A tyrosine near the start of the chain is the only aromatic residue in this site, a patch of β-strands and loops rich in valine and leucine. The target is large ribosomal subunit protein bL21 from Clostridia, and the design is an 87-residue helical minibinder.

Target: MYAVVVTGGKQYKVQEGDTLYIEKLNAEPGQKVELTEVLLVEKDGQVKVGTPKVEGAKIVLDVVRHGKGQKIIVFKYKPKKNYRRKKGHRQPFTQVVVEKIEA

Starting binder: GLREEMFRELDAVDADFYREMRELKRRFLAGELSKEEALRELYGIMGSYAQRMERVRRKFGKMALMEVIDRLTEGLEAYRELEELIQ

The two are predicted to dock like this:
Amino acid sequence: MYAVVVTGGKQYKVQEGDTLYIEKLNAEPGQKVELTEVLLVEKDGQVKVGTPKVEGAKIVLDVVRHGKGQKIIVFKYKPKKNYRRKKGHRQPFTQVVVEKIEA
Amino acid sequence: GLREEMFRELDAVDADFYREMRELKRRFLAGELSKEEALRELYGIMGSYAQRMERVRRKFGKMALMEVIDRLTEGLEAYRELEELIQ
């Protein structure tokens, strides 16, 4: 079972048990967070797409920790050159585990 | 073969979807549509896209499933970008 969910303005394709690094949430490690902006659900081979949301669908996340990732500065007008890593600006994230997809 | 036929159908559905999205964006930016009219059309385009992709999934079964999911997932990115522009 797959779902596409939106949180922090970003889209994630997920399955139960996935570990994700998502836009920082206002939740403490050990808490659960429910996401309801579910745009797509696949269950038993059938796919449903919401416009705007799949009604009655939600994703339950377990919050593991917060952290800061390393931002890679990519030349915005030349992204197909070398992808390279630069030390500098770090983006906050929340590490979560997808506990359950209810649909 | 059957797999090639599946990809041709998937590609055709995508081509129509992205063409409709580009045309809607053009008409909105040209002032031809109100915000409300543009959103109504946007929702219709996405609904049609989802319906057509589900018909391909039903026709080709398990072979098509992940392709349909992946293409709809990418289409949802374009849909959300245009929705944000309109709103």

At the start, binder helix 3 lies across the strands, from L65 to R80, while helix 2 meets target G45, V49 and T51. All structures and binding outcomes here are computed, not measured. Each mutant is built on and compared with the baseline, the best design so far.

## A15R and E77A

The A15R/E77A mutant is classified as affinity-enhancing in the prediction. Binder position 15, on helix 1, has no lasting target contact before or after. On helix 3, E77 rests against target Q11, which alanine only grazes, and binder I69 gains contact with target Y2. Trimming the glutamate may let the helix settle, but neither mutation is tested alone. Both enter the baseline.

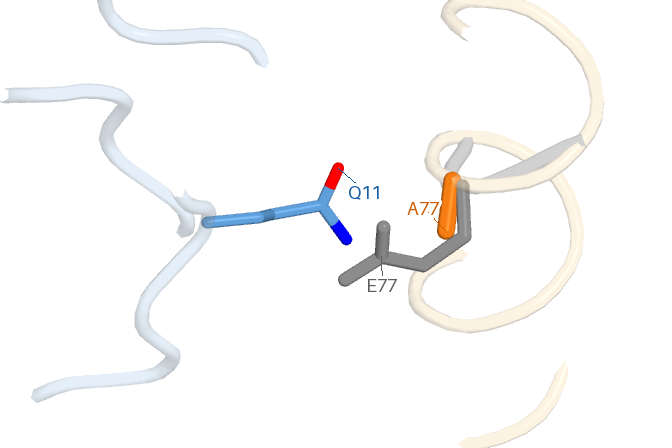
E77A beside target Q11, with the old side chain gray, the new one orange and the target blue. Each close-up shows one of several predicted models, with close polar atoms joined by dashes; the discussion ignores those that don't recur across predictions.

## A50G

Here is the call for A50G: predicted binding is up. Glycine gives up most of alanine's contact with target V49, but binder M46 now reaches that valine, and binder E54 hydrogen-bonds to the backbone of target V47. Losing the methyl probably lets helix 2 approach the strand. G50 is carried forward.

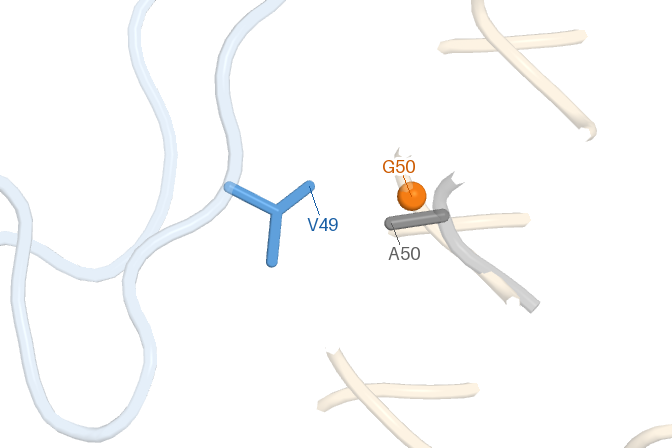
A50G next to target V49.

## L72F and L76F

Against the target, L72F with L76F makes for a far worse predicted binder. Binder L72 sits against target L40 and V49, and L76 against V4, L39 and L40. With phenylalanines, no reliable binding arrangement emerges. The rings may be too bulky for this patch, though either could be responsible. Both leucines stay.

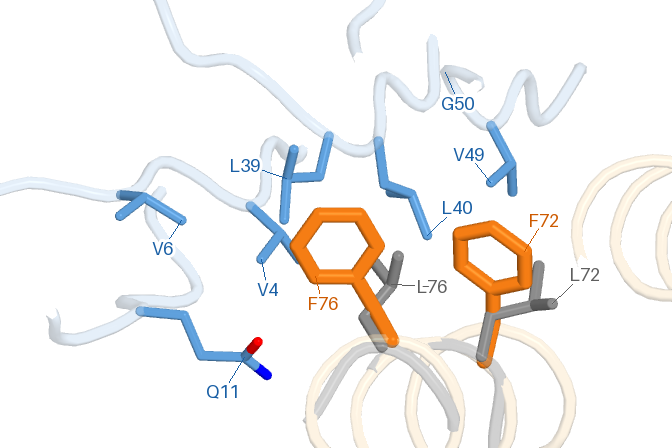
L72F and L76F laid onto the baseline pose, near target V4, L39, L40 and V49.

## E84R

Binding-wise, the E84R variant is about unchanged in the model. Binder E84, near the end of helix 3, has no persistent target contact, and arginine merely brushes target G9. The position seems too peripheral for its charge to matter, and the baseline keeps E84.

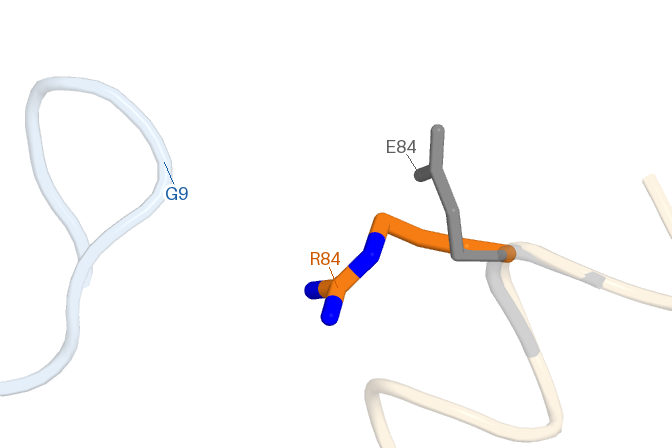
E84R near target G9.

## T73S

Here's what T73S does to this binder: it sharply lowers predicted affinity. Binder T73 touches target V4 and forms a backbone hydrogen bond with Q11, whereas the mutant cannot be placed with confidence. Serine keeps the hydroxyl but lacks the methyl, suggesting that the branched shape matters. T73 stays.

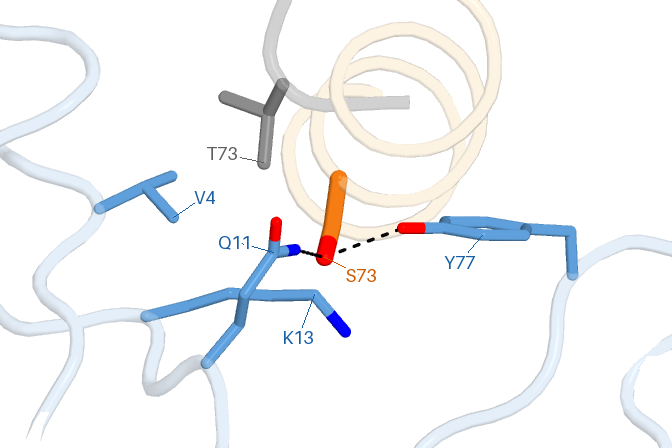
T73S with target V4, Q11 and K13.

## L72K

L72K is classified as strongly affinity-reducing in the prediction. The binder's leucine covers target L40 and V49, and with lysine the docking becomes uncertain. A likely reason is the cost of burying a charge against two hydrocarbon side chains. The mutation is dropped.

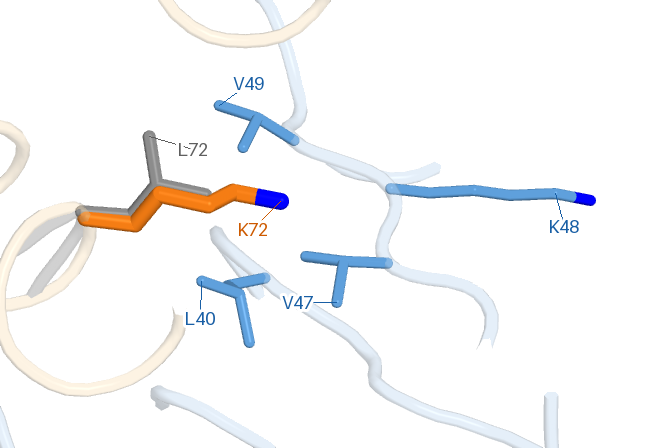
L72K overlaid on the baseline pose, by target L40, V47, K48 and V49.

## L76R

The call for L76R is that modelled binding is far down. Binder L76 nestles among target V4, L39 and L40, and the arginine mutant finds no convincing fit. Those nonpolar side chains presumably cannot replace the water around a guanidinium group. L76 is retained.

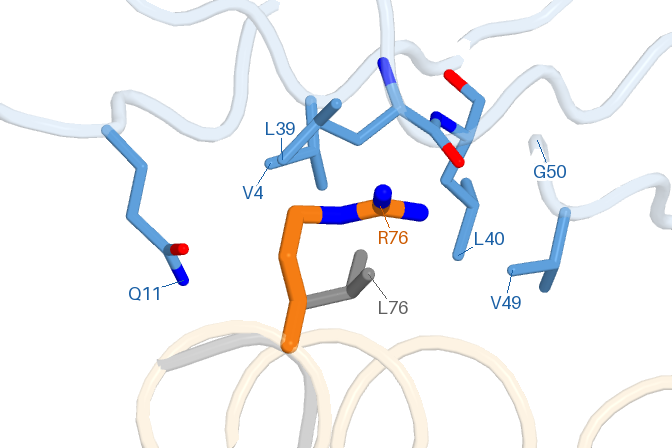
L76R superimposed on the baseline pose, near target V4, L39 and L40.

## L76P and R80E

Together, L76P and R80E make for a much poorer binder in the model. Alongside the L76 patch, binder R80 lies against target V6, Q11 and L39 and hydrogen-bonds to the G9 backbone. The mutant has no trustworthy placement. Proline may distort helix 3, and glutamate lacks arginine's reach and hydrogen-bond donors, but their effects cannot be separated. Neither is kept.

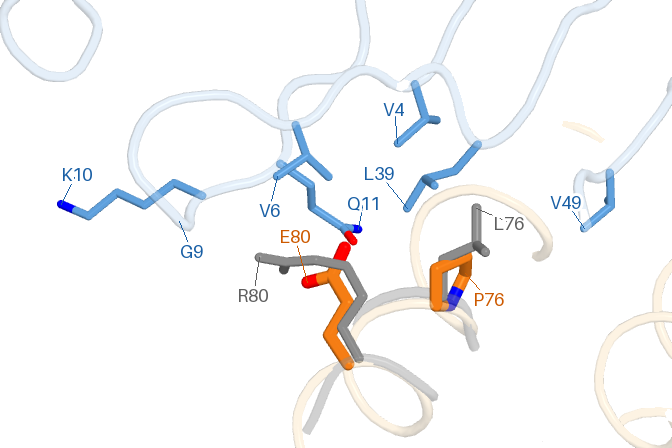
L76P and R80E laid onto the baseline pose, with target V4, V6, G9, Q11 and L39.

## G50A and E54Y

For predicted binding, the G50A/E54Y variant is badly impaired. In the baseline, binder G50 skims target V49 and E54 bonds to the backbone of target V47; in the mutant, the binding mode is unresolved. Restoring the methyl reverses an earlier gain, and tyrosine may disrupt the hydrogen bond, but this pair cannot apportion the loss. The baseline stands.

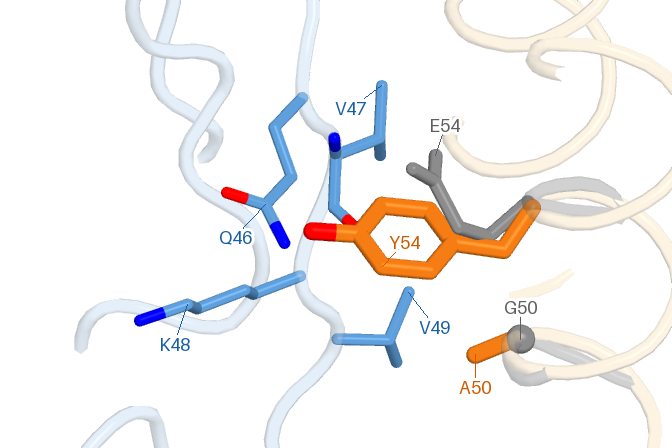
G50A and E54Y overlaid on the baseline pose, along target Q46, V47, K48 and V49.

## Y79Q

Y79Q greatly lowers this binder's computed affinity. Binder Y79, on helix 3, only grazes target T51 and P52, and glutamine holds no steady contact. Binder M46 also loses target T51, and R80 loses target Q11. These modest changes hardly explain such a drop, so perhaps the position needs a more hydrophobic side chain to support the binder's own packing. Glutamine is not adopted.

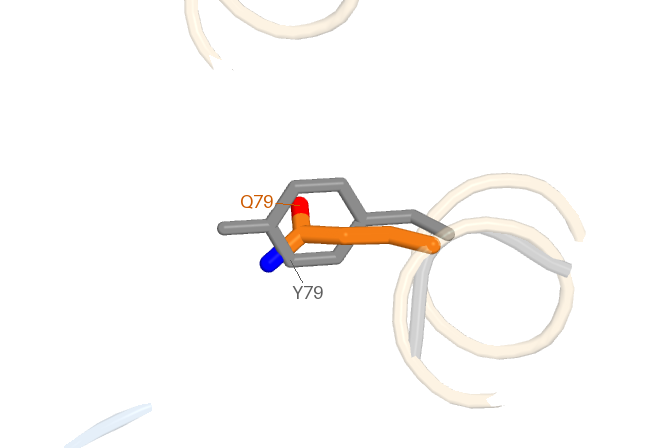
Y79Q, with the old binder laid onto the new pose and no target residue near enough to draw.

## M66W

The predicted classification for M66W is strongly affinity-reducing. Binder M66, on helix 3, leans on target Y2, and the tryptophan mutant has no dependable docked position. Pairing aromatics can be favorable, but a large, rigid indole may not fit where flexible methionine does. M66 stays.

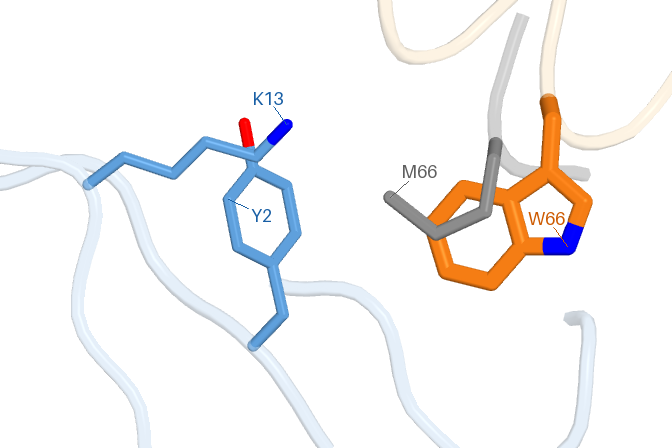
M66W beside target Y2 and K13.

## T73V

Here is the call for T73V: predicted binding is roughly flat. Valine keeps the backbone hydrogen bond to target Q11, though the contact with target V4 goes, as does that between binder M46 and target T51. Read alongside T73S, this suggests that β-branching matters more than the hydroxyl. The baseline keeps threonine.

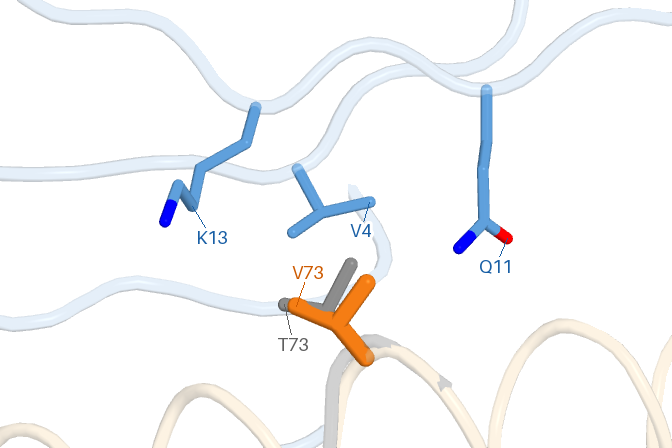
T73V with target V4, Q11 and K13.

## L65K

Against the target, L65K makes for a worse predicted binder. At this helix 3 position, leucine and lysine both contact target E42 and G45, and lysine gains no salt bridge despite the nearby carboxylate. The unchanged contacts leave the loss unexplained. L65 is retained.

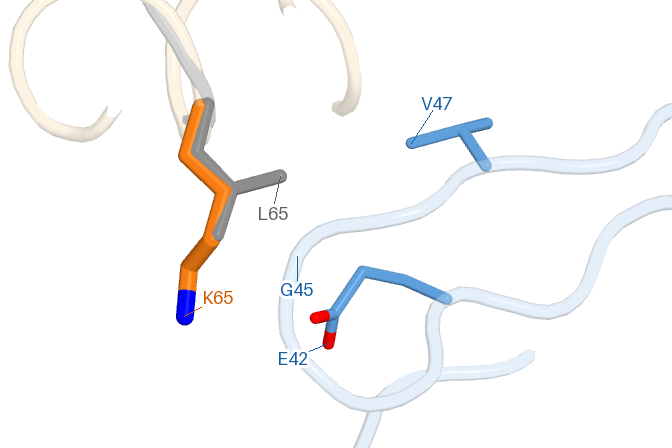
L65K near target E42, G45 and V47.

## Y79M

Binding-wise, the Y79M variant is predicted to be improved. Tyrosine's glancing contact with target T51 and P52 gives way to no stable contact, and binder M46 loses T51, so the contacts do not account for the gain. Since methionine helps where similarly sized glutamine hurts, nonpolar packing within the binder is a plausible cause. M79 joins the baseline.

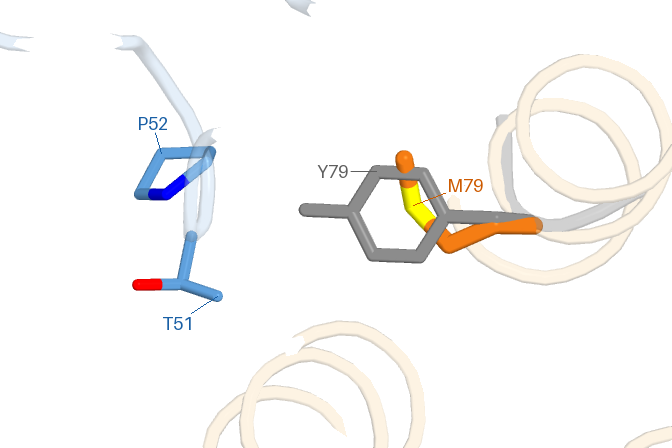
Y79M with target T51 and P52.

## M46R

Here's what M46R does: it lowers expected affinity steeply. Arginine on helix 2 preserves methionine's contact with target V49 and adds a hydrogen bond to the P52 backbone, but binder L76 loses target V4. The new bond probably cannot pay for a charge beside valine and the altered packing. M46 stays.

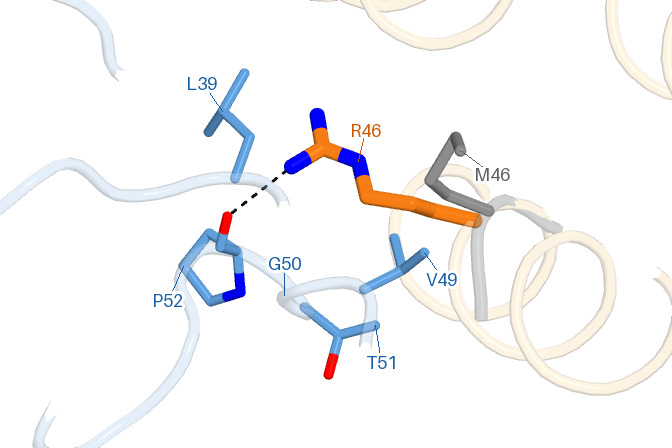
M46R among target L39, V49, T51 and P52.

## E54Y

On its own, E54Y is classified as strongly affinity-reducing by the model. The binder trades its hydrogen bond to the target V47 backbone for tyrosine resting against Q46 and V47. That packing is apparently a poor substitute, and the mutation is damaging even without G50A. E54 is kept.

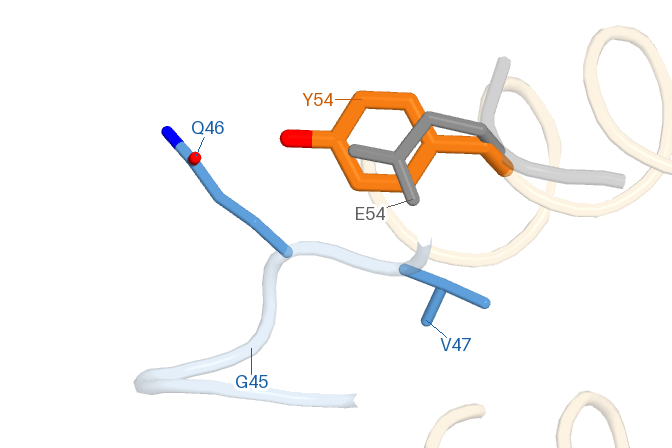
E54Y beside target G45, Q46 and V47.

## What the target wants

The best design carries A15R, A50G, E77A and Y79M. It is predicted to bind far better than the start, with a confidently modelled interface.

Final binder: GLREEMFRELDAVDRDFYREMRELKRRFLAGELSKEEALRELYGIMGSYGQRMERVRRKFGKMALMEVIDRLTEGLAAMRELEELIQ

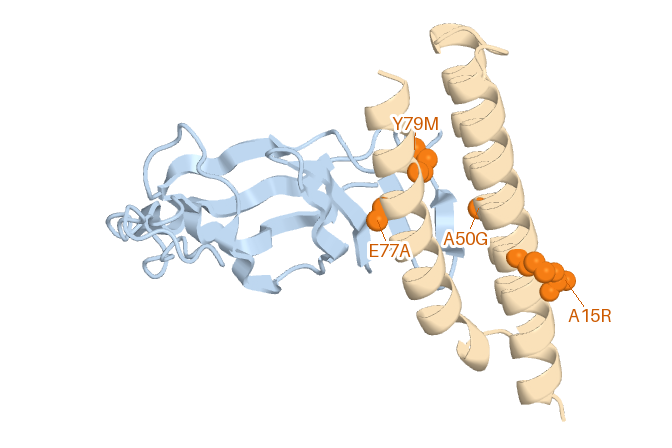
The final complex, with the target pale blue, the binder pale orange and side chains that differ from the start as orange spheres.

The predictions favor an aliphatic center on helix 3, with binder L72 and L76 covering target V4, L39, L40 and V49. Around it, they favor flexible M66 against target Y2, leucine at 65, a small β-branched residue at 73 and methionine just off the interface at 79. On helix 2, they favor nonpolar M46 against target V49, glycine at 50, and E54 bonded to the backbone of target V47.

Other modelled contacts are not tested individually. Binder Y43 meets target T51 and P52, I69 meets Y2 and E42, and D70 forms a salt bridge with K13. Binder R57 and R80 bond to the backbones of target G45 and G9, respectively, and A77 makes a backbone hydrogen bond with target Q11.

The predictions argue against positive charge at binder positions 46, 65, 72 and 76, serine at 73, glutamine at 79, and the L76P/R80E pair. They also disfavor bulky aromatics at 54, at 66, or at 72 and 76 together, suggesting that this surface rewards a close fit more than extra size.